User: The target is bacterial 50S ribosomal protein L5.

Target sequence: MRDEIMRNIDRVVVNVGVGTFRKNAGFEDKILPYISDTIAVITGQRPAPVPAKASIAEFKVRKGDIVGLKATLRGRRMSDFLMKLVNVVLPRLRDFRGMPLTAVDSTGNLNVGLGTQAVFPEVDMDKSVVEFGLQVTAVAKHKDRDKMIEIYRKLGVPLQM

Starting binder: DEVTETIEVNIFANTIYDLMVEKYGPENVPPKKEFMAGLPKDPEELLKMMKERVEKYIKEQQQ

Predicted complex (target, then binder):
């Protein structure tokens, strides 16, 4: 499994949107550190901030304000994370019905949305500050959607027919 | 690279979507799949298009 991941997947990007938490008390000193630490525990890597690309006056968002956190995983961290995702996280989702084929884009990248950090075994929700969702993107080495679909199925990704 | 840029643009777009749902209520914002379809990568054009889509949708709901 690890060798198959390393041969076919360039990197895994884990990202979390935090824009809606900006109005909350303790955003900078409690919420952001909590989410950052949680991503670091889940992925083995500290995330980087993602700034707002433009100002949005209606929502008091300024260009450069932190609206997301992103961790780009390669090598061992990537393969360890994907093995956990496929073998532990995805099988244990309470309402999981498999993933539609639209989760794989035209260039072969896989996109997985997770509604809560609680799906990860490392996360203790009794100590959580906020509940947040995560987006996982596996970036394919091959620009061939049909080939990558076969590879994801071989890795145990539960893609629907 | 292009994939990283797309991911960051999508984080920004998702932030806008979530803020619009919070402000207007989920019944007054287009479904996320429809709302997010075909968005430009340029941040100013993206914001303009998302605002236009919400305004149009709300106007249609008032009929």

Advisor: Every structure and outcome here is a computed prediction, not a laboratory measurement.

User: Binder Thr4, on helix 1, only grazes target Arg11 and Lys70. Is the Thr4Glu mutant predicted to outperform the starting design at binding?

Advisor: No, they are predicted to perform alike, so the start remains the baseline. Glu4 forms salt bridges with both residues and a hydrogen bond to target Thr72. The cost of pulling water off these charges may offset the gain.

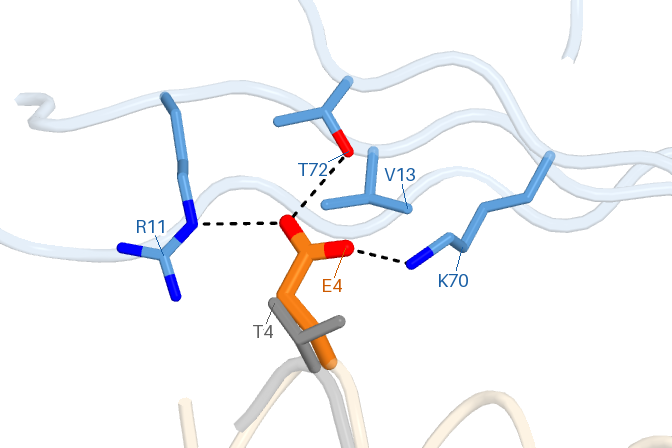
Thr4Glu beside target Arg11, Lys70 and Thr72, with the old side chain gray, the new one orange and target residues blue. Here and below, any dashes link polar atoms that lie close in one sampled model; only those that persist from model to model count as bonds in the text.

User: Binder Glu8 pairs with target Lys53 and Lys70, Ile11 touches target Asn15, Val50 and Val67, and Phe12 lies against the target's Ala52 to Ile56 loop. Judge Glu8Asn, Ile11Val and Phe12Tyr together: does predicted binding drop?

Advisor: Yes, it drops. Tyr12 adds a hydrogen bond to the target's Ala54 backbone, but Asn8 trades its salt bridges for a hydrogen bond to Lys70, and Val11 misses Val67. Lost charge and reach may both contribute.

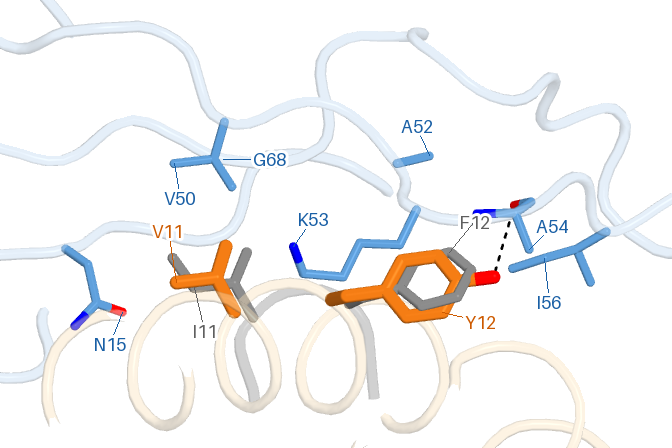
Phe12Tyr and Ile11Val near target Asn15, Val50, Ala54 and Ile56.

User: Binder Val9 brushes target Lys53, Pro43 rests on it, and Ile11 reaches target Val67. Is the Val9Leu, Ile11Leu, Pro43Lys mutant expected to bind worse than the baseline?

Advisor: Yes, it is worse in the prediction. Leu11 exchanges target Val67 for Gly68, Lys43 adds target Ala54, and Leu9 stays peripheral. A poorer fit at position 11 or the loss of proline's rigidity could be responsible.

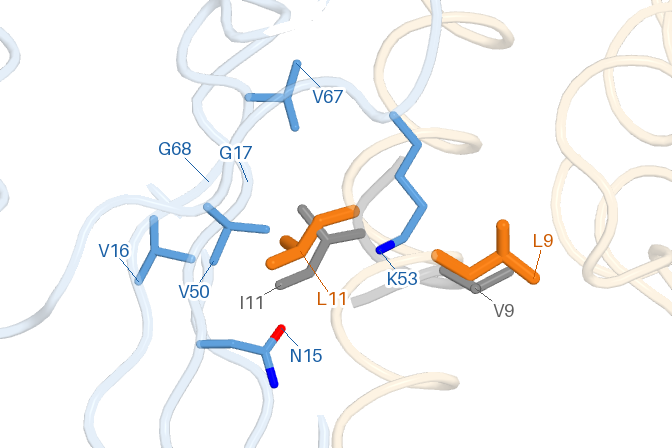
Ile11Leu and Val9Leu with target Asn15, Val50, Lys53, Val67 and Gly68.

User: Binder Leu19 leans on target Phe59. Does Leu19Met outperform the baseline?

Advisor: No, their computed binding is alike. Met19 also reaches target Gly19 and Val61, while binder Asp18 loses target Thr20. Ordering a more flexible side chain may cancel the benefit of its reach.

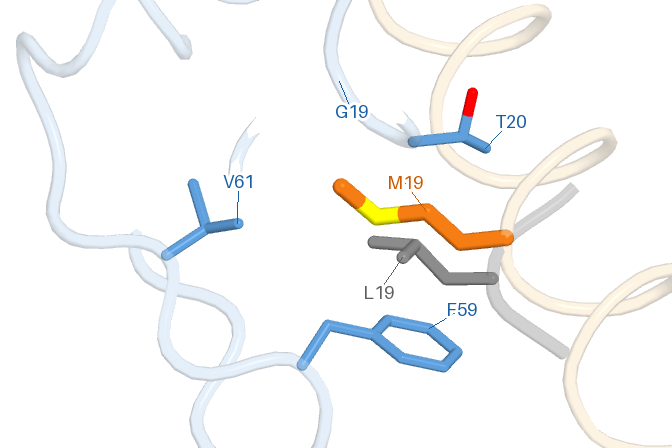
Leu19Met among target Gly19, Thr20, Phe59 and Val61.

User: Binder Ile11 meets target Asn15, Val50 and Val67, Asp18 touches target Thr20, and Glu44 skims target Ala54. Judge Ile11Pro, Asp18Glu and Glu44His: does modelled binding drop?

Advisor: Yes, it falls. The binder shifts, Pro11 misses Val67, and binder Ile7 loses target Val13 and Thr137. Glu18 and His44 make only glancing contact. Proline lacks the backbone NH that a helix needs, making it a plausible cause, though it is not tested alone.

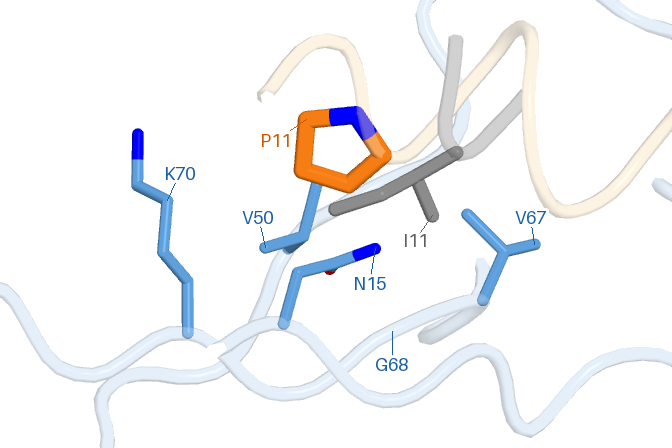
Ile11Pro facing target Asn15, Val50 and Val67.

User: Binder Asp18 sits against target Thr20. Is Asp18Asn worse at binding than the baseline?

Advisor: No, it is predicted to be equivalent. Asn18 keeps that contact, suggesting that the negative charge is dispensable here.

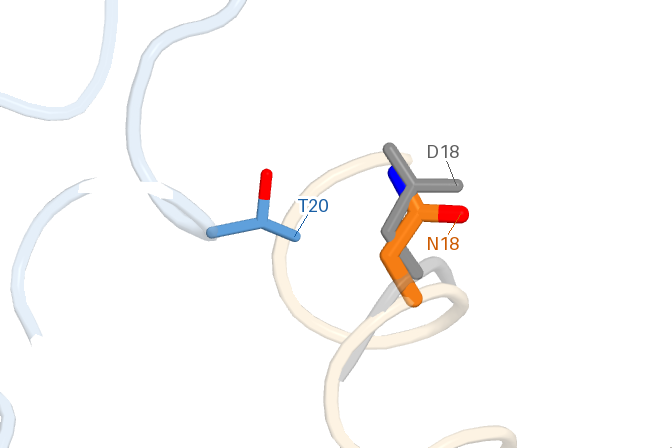
Asp18Asn next to target Thr20.

User: Binder Met20 touches target Phe59, and Glu22 forms a salt bridge with target Lys23. Does Met20Phe with Glu22Trp outperform the baseline?

Advisor: No, they are expected to bind alike. Both new rings meet Phe59, and Trp22 lies against target Lys23 without the salt bridge. Added nonpolar contact may roughly balance the lost charge pair.

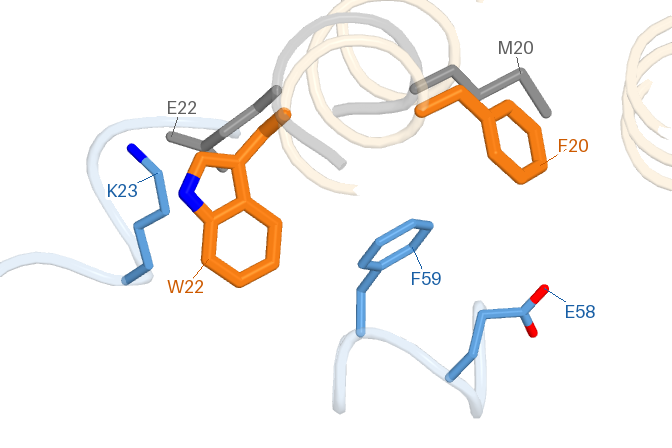
Glu22Trp and Met20Phe around target Lys23, Glu58 and Phe59.

User: Binder Phe12 covers target Ala52, Lys53, Ala54 and Ile56, while Met36, on helix 2, has no consistent target contact. Judge Phe12Trp with Met36Phe: does predicted binding drop?

Advisor: No, it climbs, and this mutant becomes the baseline. Trp12 meets the same loop residues, Phe36 stays off the interface, and binder Glu8 and Ile11 lose target Val50. The larger ring may cover the loop better, or Phe36 may steady the binder's fold, but their effects cannot be separated.

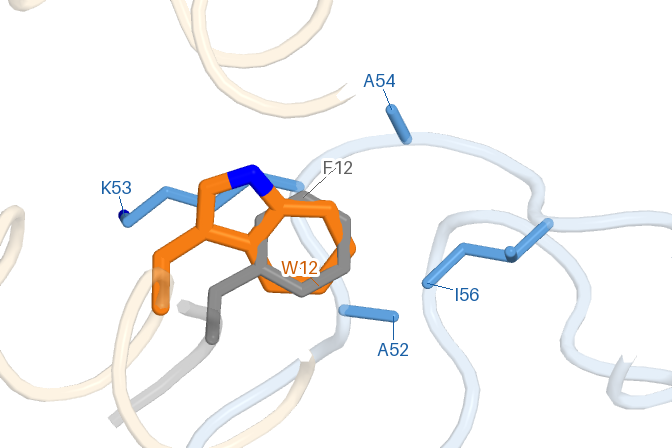
Phe12Trp against target Ala52, Lys53, Ala54 and Ile56.

User: Binder Val3 touches target Val139, Thr4 now hydrogen-bonds to target Arg11, and Ala13 has no regular target partner. Is the Val3Ile, Thr4Glu, Ala13Met mutant worse than the baseline?

Advisor: Yes, its computed binding is worse. Ile3 keeps Val139, Glu4 engages target Arg11, Lys70 and Thr72, and Met13 finds no partner. These contacts do not explain the decline.

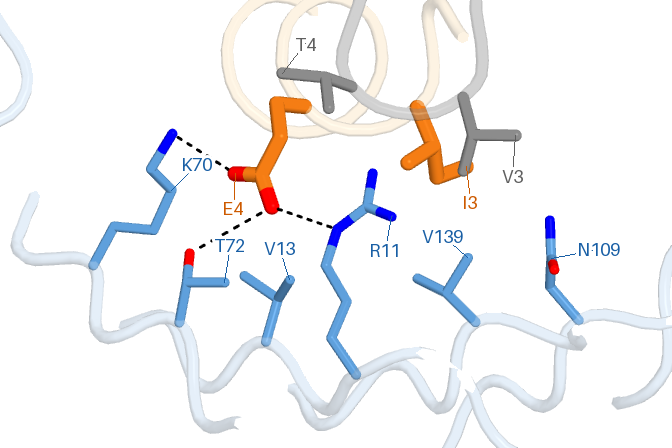
Val3Ile and Thr4Glu near target Arg11, Lys70, Thr72 and Val139.

User: Binder Pro43, on helix 3, rests on target Lys53. Does Pro43Tyr outperform the baseline?

Advisor: No, it is predicted to underperform by a wide margin, although Tyr43 keeps Lys53 and adds target Ala54. Lysine here also adds that contact in a losing mutant, so proline's compact, rigid shape may matter more than reach.

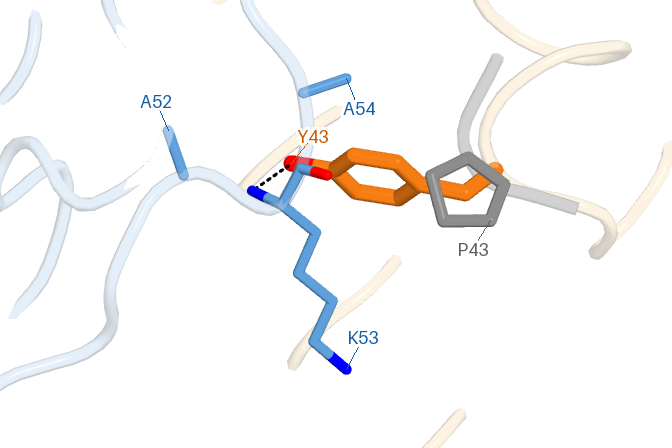
Pro43Tyr beside target Ala52, Lys53 and Ala54.

User: Binder Thr4 hydrogen-bonds to target Arg11, and Leu47 touches target Ile56. Judge Thr4Glu with Leu47Val: does expected binding drop?

Advisor: Yes, it drops. Glu4 again engages target Arg11, Lys70 and Thr72, and Val47 keeps Ile56. Binder Glu22 loses target Thr20, but other contacts appear, leaving no clear cause.

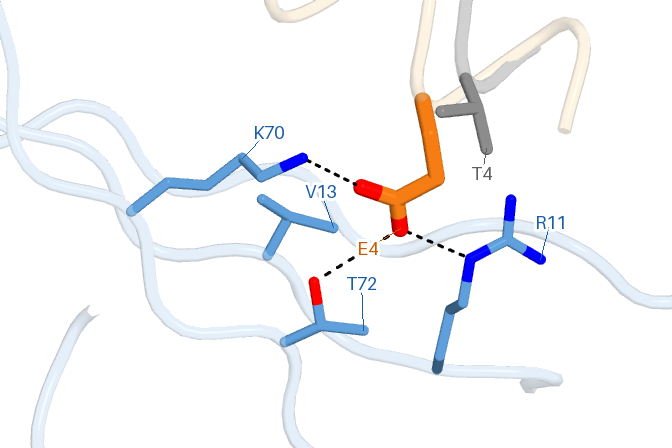
Thr4Glu with target Arg11, Val13, Lys70 and Thr72.

User: Binder Asn10, Pro31 and Lys33 make no lasting target contact. Is the Asn10Lys, Pro31Ser, Lys33Glu mutant worse than the baseline?

Advisor: No, its modelled binding is equivalent. Lys10 just brushes target Asn111 and the others stay clear, probably leaving all three too peripheral to matter.

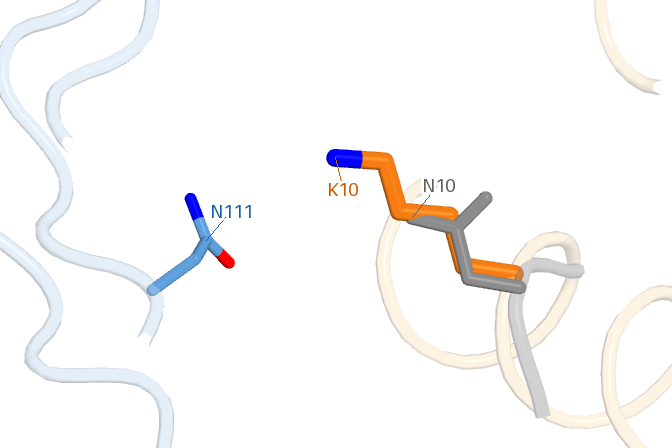
Asn10Lys near target Asn111.

User: Binder Val3 meets target Val139, Thr4 bonds to target Arg11, and Leu46 lies off the interface. Does the Val3Ile, Thr4Glu, Leu46Arg mutant outperform the baseline?

Advisor: Yes, it is predicted to bind better, and all three mutations join the baseline. Ile3 keeps Val139, and Glu4 engages target Arg11, Lys70 and Thr72. The binder shifts, bringing Ile7 onto target Asn15 and Glu8 onto target Val50 and Lys53, while Pro43 leaves Lys53. Val3Ile and Thr4Glu lose when combined with Ala13Met, so the third mutation matters. Arg46 has no stable target contact, and any help from it is probably indirect.

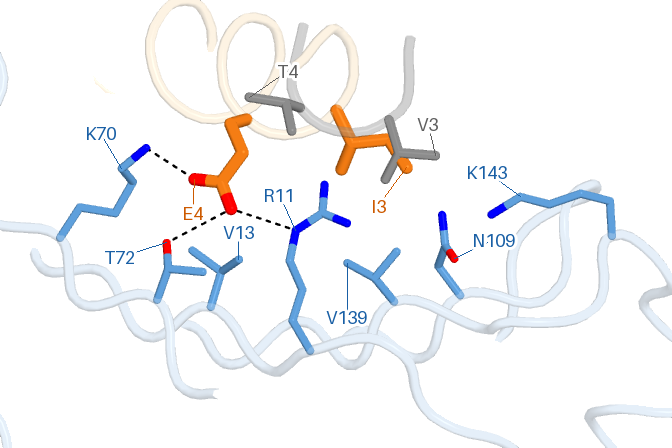
Thr4Glu and Val3Ile facing target Arg11, Lys70, Thr72 and Val139.

User: Binder Ile7 touches target Val13, Asn15 and Thr137, Ile11 touches target Asn15, Val50 and Val67, and Glu22 pairs with target Lys23. Judge Ile7Thr, Ile11Met and Glu22Asp: does computed binding drop?

Advisor: Yes, it declines. Thr7 retains only Asn15, and Met11 swaps target Val67 for Gly68 and Leu69, while Asp22 preserves the salt bridge. A poorer nonpolar fit against the target's strands is the likely reason.

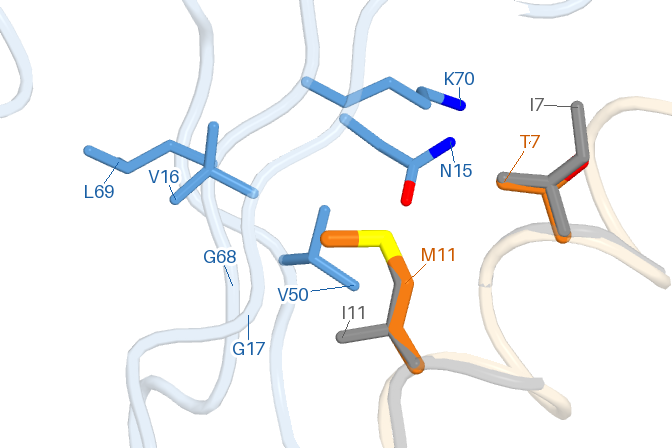
Ile11Met and Ile7Thr over target Asn15, Val50, Gly68 and Leu69.

User: Binder Val9 grazes target Lys53, which Leu47 now touches, and binder Lys23 pairs with target Glu58 and lies on Phe59. Is the Val9Phe, Lys23Leu, Leu47Phe mutant worse than the baseline?

Advisor: No, it is equivalent in predicted binding. Phe9 has no consistent contact, Leu23 keeps Phe59 but loses the salt bridge, and Phe47 keeps Lys53. Binder Lys51 gains target Ser55 and Ile56, perhaps offsetting the losses.

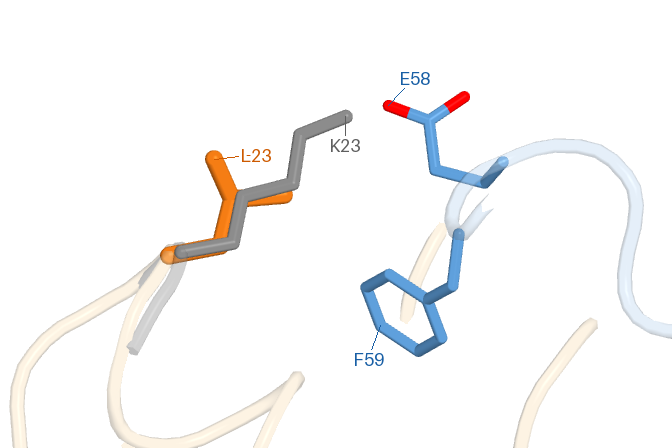
Lys23Leu beside target Glu58 and Phe59.

User: Binder Leu47 lies against target Lys53. Does Leu47Val alone outperform the baseline?

Advisor: Yes, it is predicted to outperform, and it is kept. Val47 retains Lys53, while binder Lys51 gains a hydrogen bond to the target's Ser55 backbone and contact with Ile56. The Phe47 mutant gains these too without improving, so they are at most part of the explanation. Leu47Val loses alongside Thr4Glu on an earlier baseline, suggesting that its value depends on the surrounding sequence and how the binder sits.

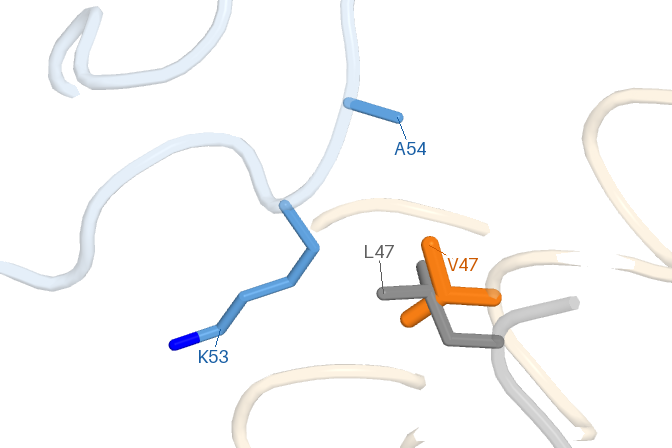
Leu47Val near target Lys53 and Ala54.

User: Which design is best overall?

Advisor: The one carrying Val3Ile, Thr4Glu, Phe12Trp, Met36Phe, Leu46Arg and Leu47Val. It is predicted to bind far better than the start, with a confidently modelled interface.

Final binder: DEIEETIEVNIWANTIYDLMVEKYGPENVPPKKEFFAGLPKDPEERVKMMKERVEKYIKEQQQ

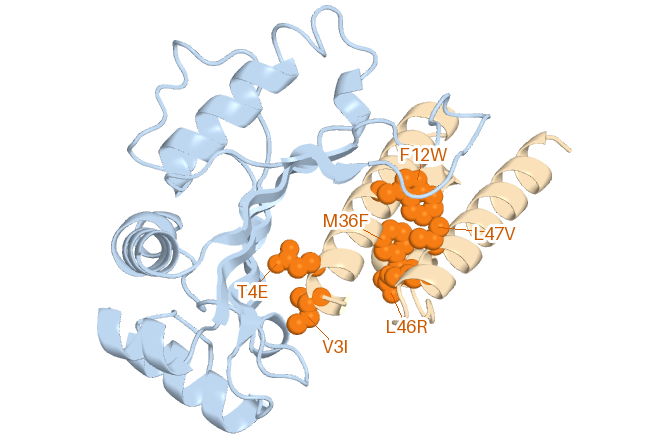
The final complex, with the target pale blue, the binder pale orange and side chains that differ from the start as orange spheres.

User: What does this target want from a binder?

Advisor: The predictions favor a helix that lays nonpolar side chains across the target's strands: binder Ile3 on Val139, Ile7 on Val13, Asn15 and Thr137, and Ile11 on Asn15, Val50 and Val67. A large aromatic at binder position 12 suits the target's Ala52 to Ile56 loop, while binder Ile16, Leu19, Met20 and Tyr24 gather around target Phe59. Acidic residues at binder positions 1, 4, 5 and 8 complement target Arg11, Lys53 and Lys70, although Glu4 alone brings no gain. On helix 3, the predictions favor keeping Pro43 and, in the final setting, a small Val47, with Lys51 reaching the target's loop.

They argue against tyrosine at position 43. More tentatively, since these mutations come in groups, they disfavor replacing Ile11, shrinking Ile7 to a polar residue or removing the charge of Glu8.